Reading a nanobody interface against a DUF3301 protein

The starting design was a 124-residue nanobody against a DUF3301 domain-containing protein from an Oceanospirillaceae bacterium. It sat with CDR3 paired along a target strand and its framework resting on a neighbouring helix. All structures and outcomes here were computed rather than measured, so read every binding effect as a prediction.

Target sequence: MDLGWLLIPLLAGMWFWWDTSAAKELARQFAKQQCELQQLQLLDDTVALKKTRLQRSSAGHMTLERTFHFEFSGDGDQRVQGYLLLLGRKMQKVHLDIHRIH

Starting nanobody: QVQLVESGGGMVQPGGSLRLSCAASGFTLDRDRDAWVRRAPGKGPEWVSTIYWDGSRIYYADSVKGRFTISRDNAKNTLYLQMNSLKPEDTALYYCARADVKSDGDRYSLDVYWGQGTQVTVSS

Here is the predicted structure of the unmutated complex.
């Protein structure tokens, strides 16, 4: 096996780790921004990667789609869940699950 | 399926003006909050402006207050951002974020959709 074969998995692994770390920080920033827009408070330490899939972007090339889950609070005492979808580094959707009490 | 189409970006000299548009297709977003968010190269997302569906509450970031105007046309299901007196620091990829409220009896959920962004470049 030549040296080029050893470098390919190493470089891919380093890229994946860096890309995942960058994606998580971006997800945290977007989740925080979205919560502030809705007058909610993001619970910072709750942002977690739950799913990664390979998807085709709107530009037609293959990109990693990541689903991050997070929790937020409206009035201090209640935790509510949300998630967001990143396609590479592009925000696709944020979902906030707000339950009404009758 | 909901699709957001941003337009109006481009290159402009400092002091110039641009008007960004964000049209939604596939449904009407007439009862929720909409926002413009921008992302400069190497930076995280920065909130720019928010408008409520009824026009009762409009907010701007301090950095754009007095220069940018957000509006919406509910009949055309379109969100606008008028940007005047543009500065080089306004250079960024501008996203619209438009919310879809879903109610299923006993629960309320908010789906916020994001466009792909439109590039605004302010440079001599």
């Amino acid at each position: 096996m030549d040296l080029g074969w050893l470098l390919i998995p190493l470089l891919a692994g380093m890229w994946f780790w860096w890309d995942t770390s960058a994606a998580k920080e971006l997800a945290r920033q977007f989740a925080k921004q979205q919560c502030e827009l809705q007058q909610l408070q993001l619970l910072d330490d709750t942002v977690a990667l739950k799913k990664t899939r390979l998807q085709r972007s709107s530009a037609g090339h293959m990109t990693l789609e990541r689903t991050f889950h997070f929790e937020f609070s409206g009035d201090g005492d209640q935790r509510v869940q949300g998630y967001l979808l990143l396609l590479g580094r592009k925000m696709q959707k944020v979902h906030l699950d707000i339950h009404r009490i009758h | 399926q909901v699709q957001l189409v941003e337009s109006g970006g481009g290159m402009v000299q400092p002091g110039g003006s641009l008007r960004l548009s964000c049209a939604a297709s596939g449904f009407t977003l007439d009862r929720d909050r909409d926002a413009w968010v921008r992302r400069a190269p190497g930076k995280g997302p920065e909130w720019v402006s928010t408008i409520y569906w009824d026009g009762s509450r409009i907010y701007y970031a301090d950095s754009v207050k007095g220069r940018f105007t957000i509006s919406r046309d509910n009949a055309k299901n379109t969100l606008y951002l008028q940007m005047n007196s543009l500065k080089p620091e306004d250079t960024a990829l501008y996203y619209c974020a438009r919310a879809d409220v879903k109610s299923d009896g006993d629960r309320y959920s908010l789906d916020v959709y994001w466009g792909q962004g439109t590039q605004v470049t302010v440079s001599s």

Numbering is sequential along each chain and follows no antibody scheme. Binder Y108, L110, V112 and W114 made backbone hydrogen bonds with target I98, L96, V94 and Q92, respectively. Binder R39, P45 and W47 covered target helix residues L26, Q29, F30 and L37. Every replacement below was in the binder, and was made on and compared with the working design, meaning the best so far.

Trial 1 was Y113W, and predicted binding was essentially unchanged, so tyrosine stayed. Either ring lay against target K93, and the larger indole found no additional partner.

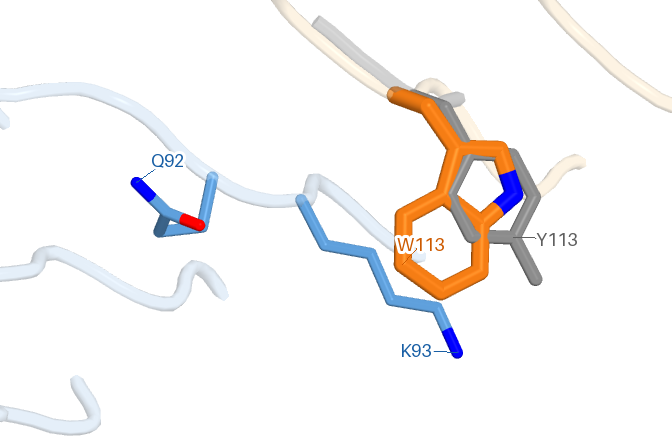
Y113W beside target Q92 and K93, with the old side chain gray, the new one orange and target residues blue. The close-ups each come from a single predicted structure, whose polar contacts are dashed; some don't hold up in repeat predictions, and the text doesn't count them.

Trial 2, R107H, ranked about the same and was not kept. Arginine had only grazed target I98, H99 and R100, whereas histidine settled against H99. Binder Y95 also met target F30, but these contacts brought no clear advantage.

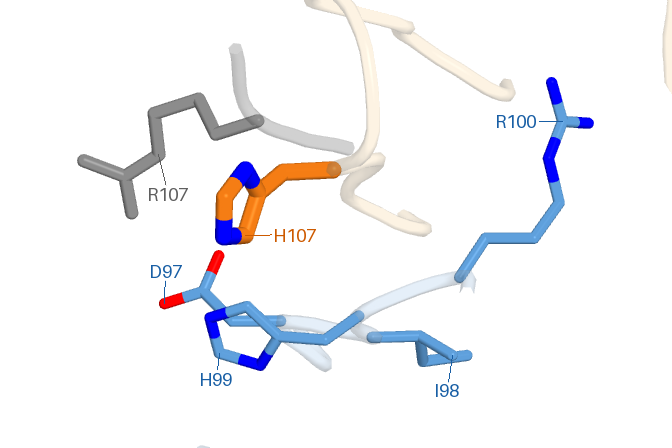
R107H with target D97, I98, H99 and R100.

Trial 3 made L29Y in CDR1, which ranked better and became the working design. Neither side chain had a steady target contact. Elsewhere, binder Y95 reached target F30 and binder W114 reached target Q34, while binder R33 lost its hydrogen bond to target Q38. The benefit was presumably indirect, and the contacts do not establish its cause.

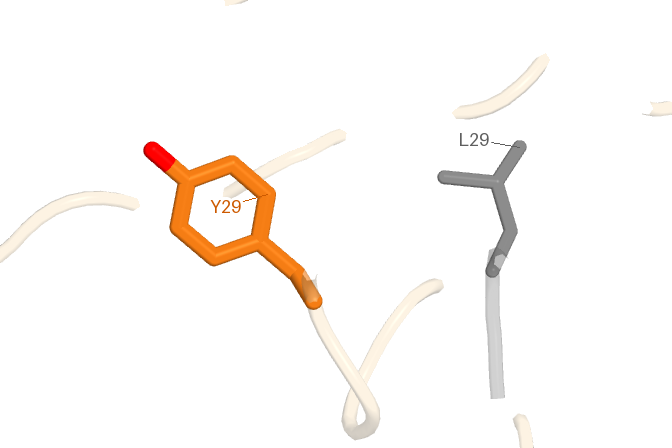
L29Y with the binders superimposed and no target residue close enough to draw.

With D111W in trial 4, predicted affinity decreased sharply, and aspartate stayed. It had formed a salt bridge with target K93 and a hydrogen bond with target H95. The variant could not be placed reliably on the target. A bulky indole may fit poorly where a short polar side chain had sat.

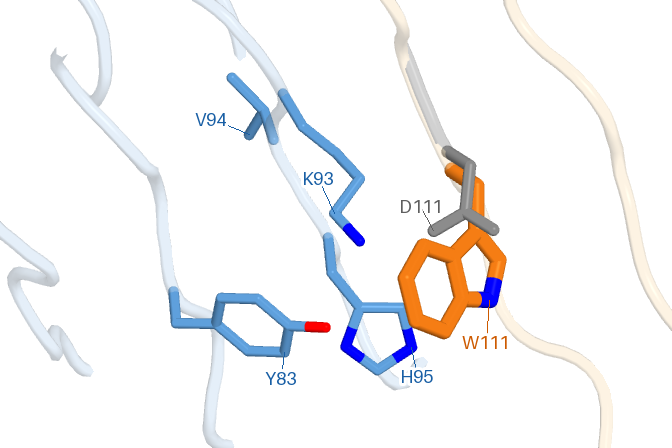
D111W among target Y83, K93, V94 and H95.

Trial 5, L110I, left predicted binding about level and was set aside. Isoleucine preserved the contacts with target Q38 and L96 and the backbone bond to L96, but no longer reached target I98. That contact apparently mattered little here.

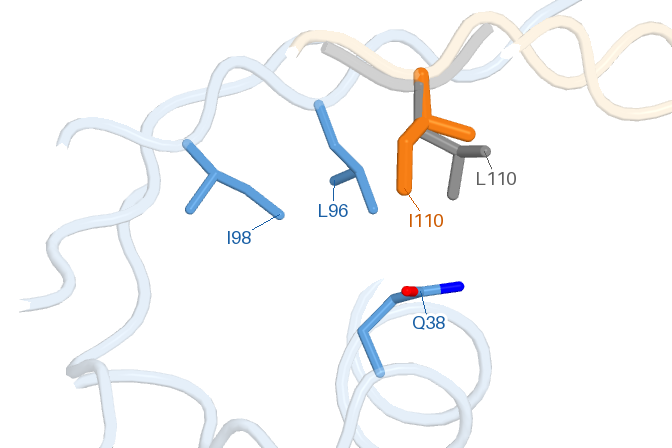
L110I near target Q38, L96 and I98.

Trial 6 introduced Y108L, which ranked far lower and was dropped. Tyrosine had rested against target I98 and R100, its backbone bonded to I98. With leucine, no dependable binding arrangement emerged. The ring may have steadied this particular version of the loop, though there were no new contacts to check that against.

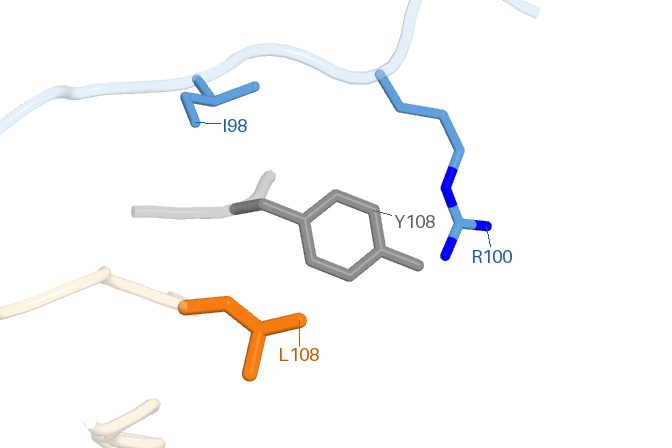
Y108L overlaid on the earlier pose, beside target I98 and R100.

Trial 7 combined S109H, L110M and D111W, and predicted binding was greatly reduced. None was kept. Binder S109 had skimmed target H95 through I98, while binder L110 and D111 held the strand, and the variant's placement was uncertain. D111W had been damaging alone and could account for the result, leaving the other two unjudged.

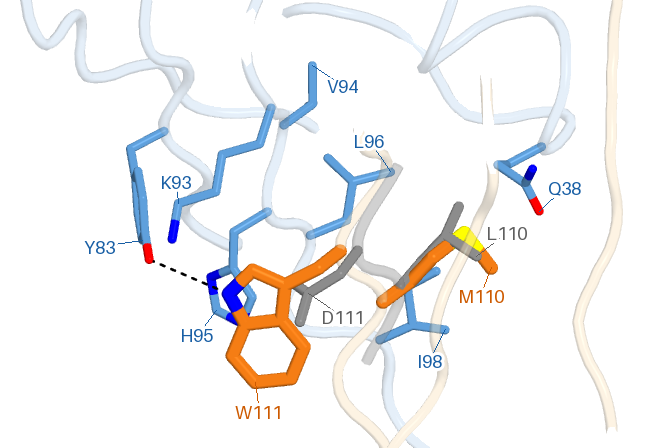
L110M and D111W with target Q38, Y83, K93, V94, H95, L96 and I98.

Trial 8 brought together R107Y, S109Q and V112F, ranked far worse, and was discarded. Binder R107 had touched target H99, binder S109 had brushed the strand, and binder V112 had lain against target Q34 while bonding to the backbone of target V94. No reliable complex was predicted afterward. Phenylalanine might crowd the space between helix and strand, but its effect was not isolated.

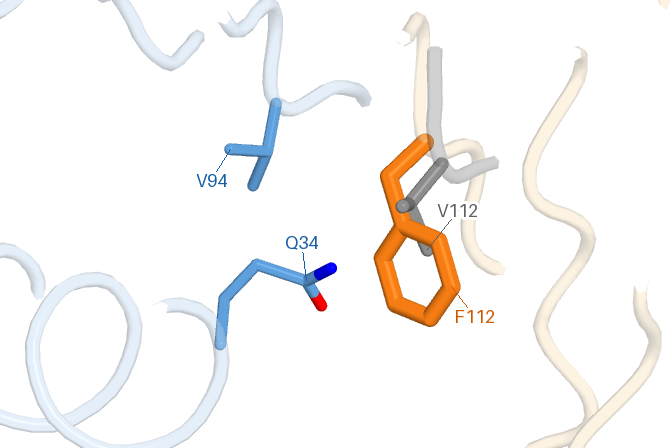
V112F beside target Q34 and V94.

In trial 9, D104Y increased predicted affinity and was carried forward. Aspartate had lacked a steady partner, whereas tyrosine lay against target I98, a suitable hydrophobic surface for a ring. The loop's other contacts shifted too. Binder Y108 moved its backbone bond from target I98 to H99, binder Y108 and L110 gave up contact with I98, and binder R107 gained it. Binder D106 added a salt bridge to target R100. The gain may reflect this rearrangement as well as the ring itself.

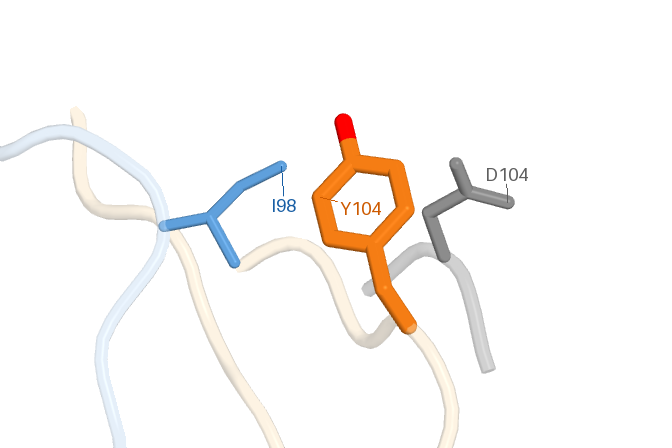
D104Y with target I98.

Trial 10 made S103Y, Y108L and L110I. The variant was predicted to bind more tightly and became the working design. Binder Y103 met target I101, where serine had had no steady contact. Binder L108 kept the backbone pairing with target H99 and nestled against H99 and I101, while binder I110 added target H99 to that position's contacts. Binder D106 extended the backbone pairing to target I101, and binder W114 contacted target Q34.

No single replacement can take the credit. Still, Y108L alone had been very harmful and L110I neutral, which suggests that the rearranged loop changed which side chains fitted.

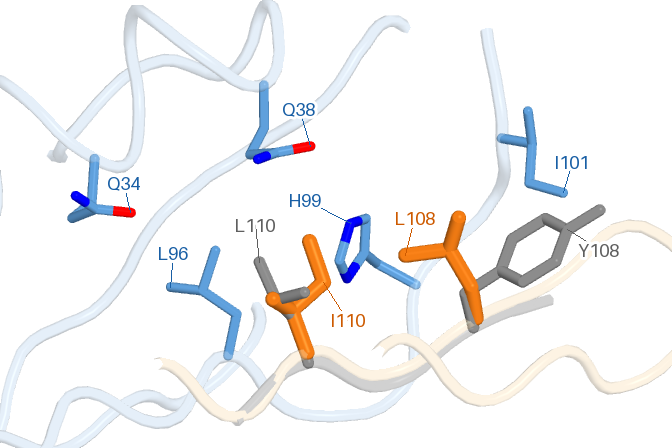
L110I and Y108L with target Q34, Q38, L96, H99 and I101.

Trial 11, R107G, ranked far lower, so arginine remained. It had lain along target I98 and H99, despite the like charge of target R100 nearby. The glycine variant sat differently, only brushing target R56, S57 and S58 at this position. Losing the side chain and adding backbone flexibility probably outweighed any relief of repulsion.

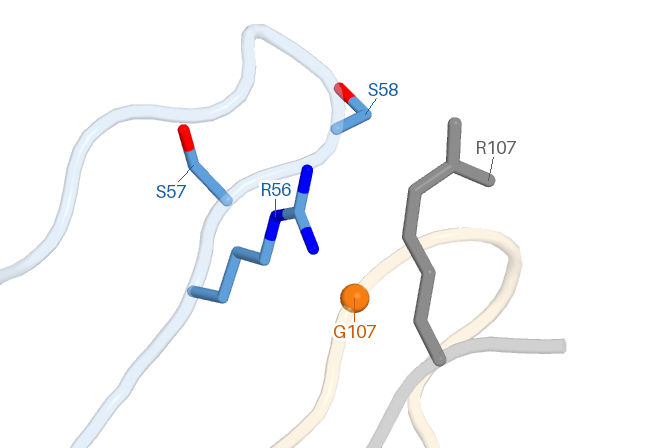
R107G with the binders superimposed, near target R56, S57 and S58.

Trial 12 combined A99M, D111T and V112S, with predicted binding roughly unchanged and the working design left alone. Binder M99 just reached target Q38, where alanine had had no steady partner. Binder T111 lost the salt bridge but still touched target K93 and hydrogen-bonded to target H95. Binder S112 traded valine's packing against target Q34 for a hydrogen bond and kept its backbone pairing. The salt bridge thus seemed dispensable in this combination.

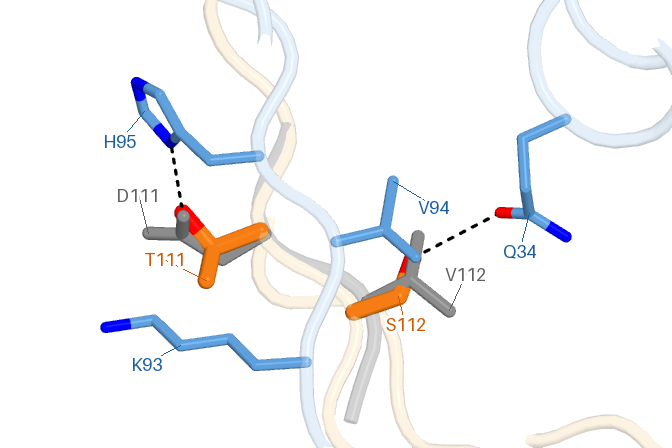
V112S and D111T with target Q34, K93, V94 and H95.

After L108F in trial 13, the nanobody was predicted to bind more weakly, and leucine was retained. Phenylalanine behaved like the original tyrosine, bonding to the backbone of target I98 instead of H99 and leaning on I98 and R100. Binder D106 slipped from target I101 to R100, and binder Y104 and R107 lost target I98. An aromatic ring here appeared to favor the earlier strand alignment, at a cost that new contacts by binder I110 and W114 did not repay.

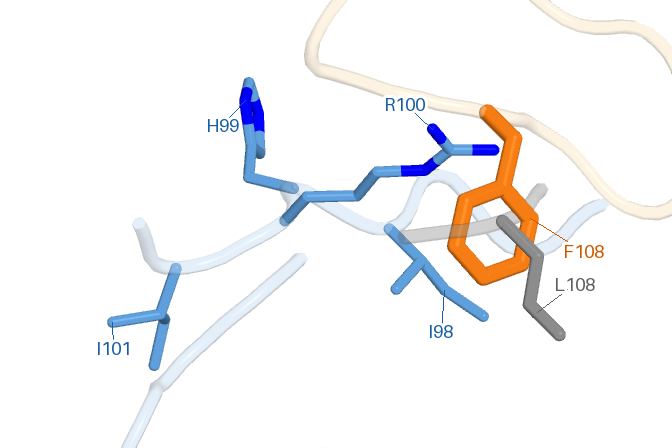
L108F alongside target I98, H99, R100 and I101.

Trial 14 was R33T in CDR1, which ranked far worse and was not adopted. Arginine had only lightly touched target Q38, yet the variant docked differently, with threonine against target L7. So faint a contact does not explain the loss, though arginine may have supported the binder's own loop structure.

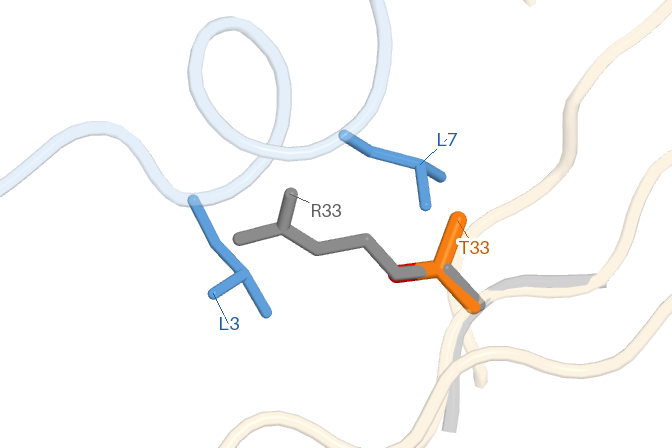
R33T with the binders superimposed, near target L3 and L7.

Trial 15 combined V101F, D111T and V112S. Predicted binding was improved, and all three were kept. Valine at binder position 101 had made no steady contact, but phenylalanine covered target Q38. Binder T111 again held target K93 and H95 without a salt bridge, binder S112 retained only its backbone bond to target V94, and binder Y95 gained target K90. Comparison with trial 12 points toward F101, although it was never tested alone.

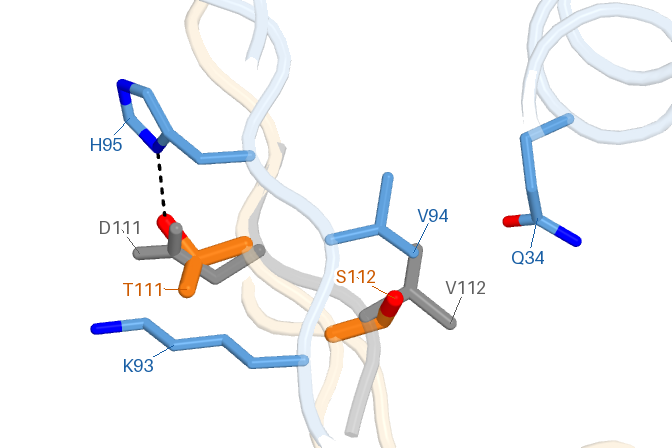
D111T and V112S beside target Q34, K93, V94 and H95.

Trial 16, S112N, decreased predicted affinity, so serine stayed. Asparagine kept the backbone bond and added a hydrogen bond to target Q34, and binder I110 gained one to target H95. However, binder W114 lost target Q34 and binder Y95 lost target K90. The added bonds may have been worth less than that framework packing.

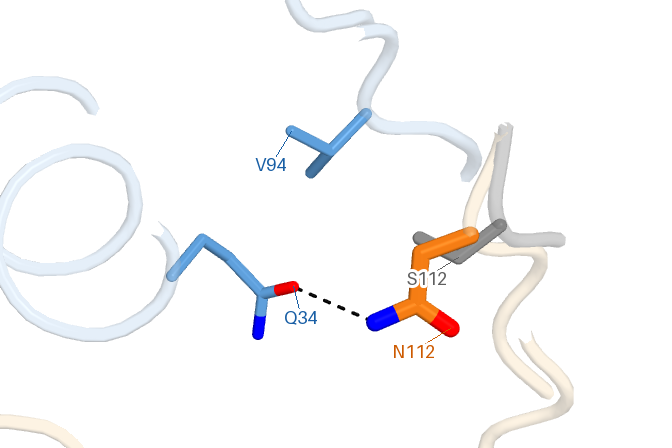
S112N near target Q34 and V94.

Trial 17 made Y113G, which ranked far lower and was rejected. The ring's contact with target K93 disappeared, and glycine scarcely reached target Q92. Binder Y95, S109 and I110 also lost target K90, D97 and H99, respectively. Since tryptophan had been tolerated, a large side chain here probably both covers the lysine and steadies the paired strand.

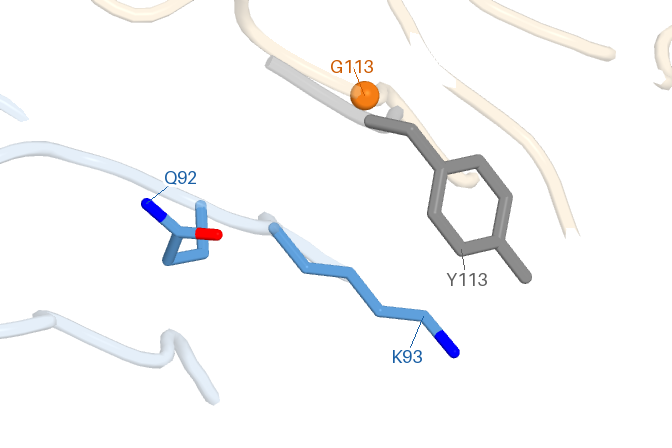
Y113G with target Q92 and K93.

The best design overall came from trial 15 and carried L29Y, V101F, S103Y, D104Y, Y108L, L110I, D111T and V112S. It ranked far higher than the start, and its interface was predicted with confidence.

Final nanobody: QVQLVESGGGMVQPGGSLRLSCAASGFTYDRDRDAWVRRAPGKGPEWVSTIYWDGSRIYYADSVKGRFTISRDNAKNTLYLQMNSLKPEDTALYYCARADFKYYGDRLSITSYWGQGTQVTVSS

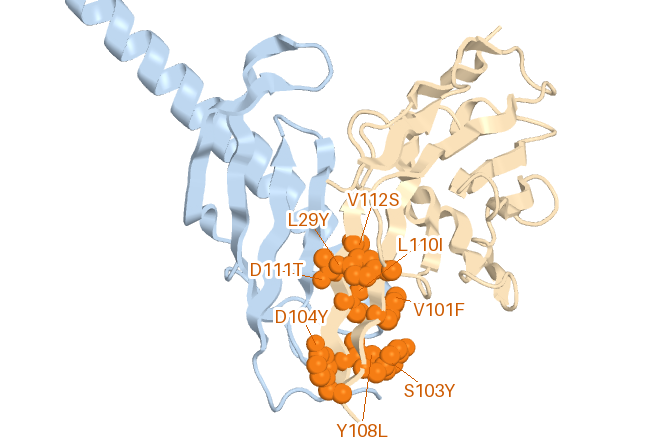
The whole final complex, with the target pale blue, the binder pale orange and side chains that differ from the start as orange spheres.

For this target, the predictions favor a long backbone pairing, with binder positions 106, 108, 110, 112 and 114 bonded to target I101, H99, L96, V94 and Q92, while binder R39, P45, W47, Y95 and W114 cover the helix around target F30. They favor aromatic rings at binder 101, 103 and 104, facing target Q38, I101 and I98, although only 104 was tested alone. Tyrosine at binder 29 seemed to help indirectly.

Along the binder strand, the preferred pattern was leucine at 108 once the loop had shifted, leucine or isoleucine at 110, a short hydrogen-bonding residue at 111, a small one at 112 and an aromatic at 113. The predictions argue against glycine at 107 or 113, tryptophan at 111, larger side chains at 112, phenylalanine at 108 in the shifted loop, and threonine in place of binder R33.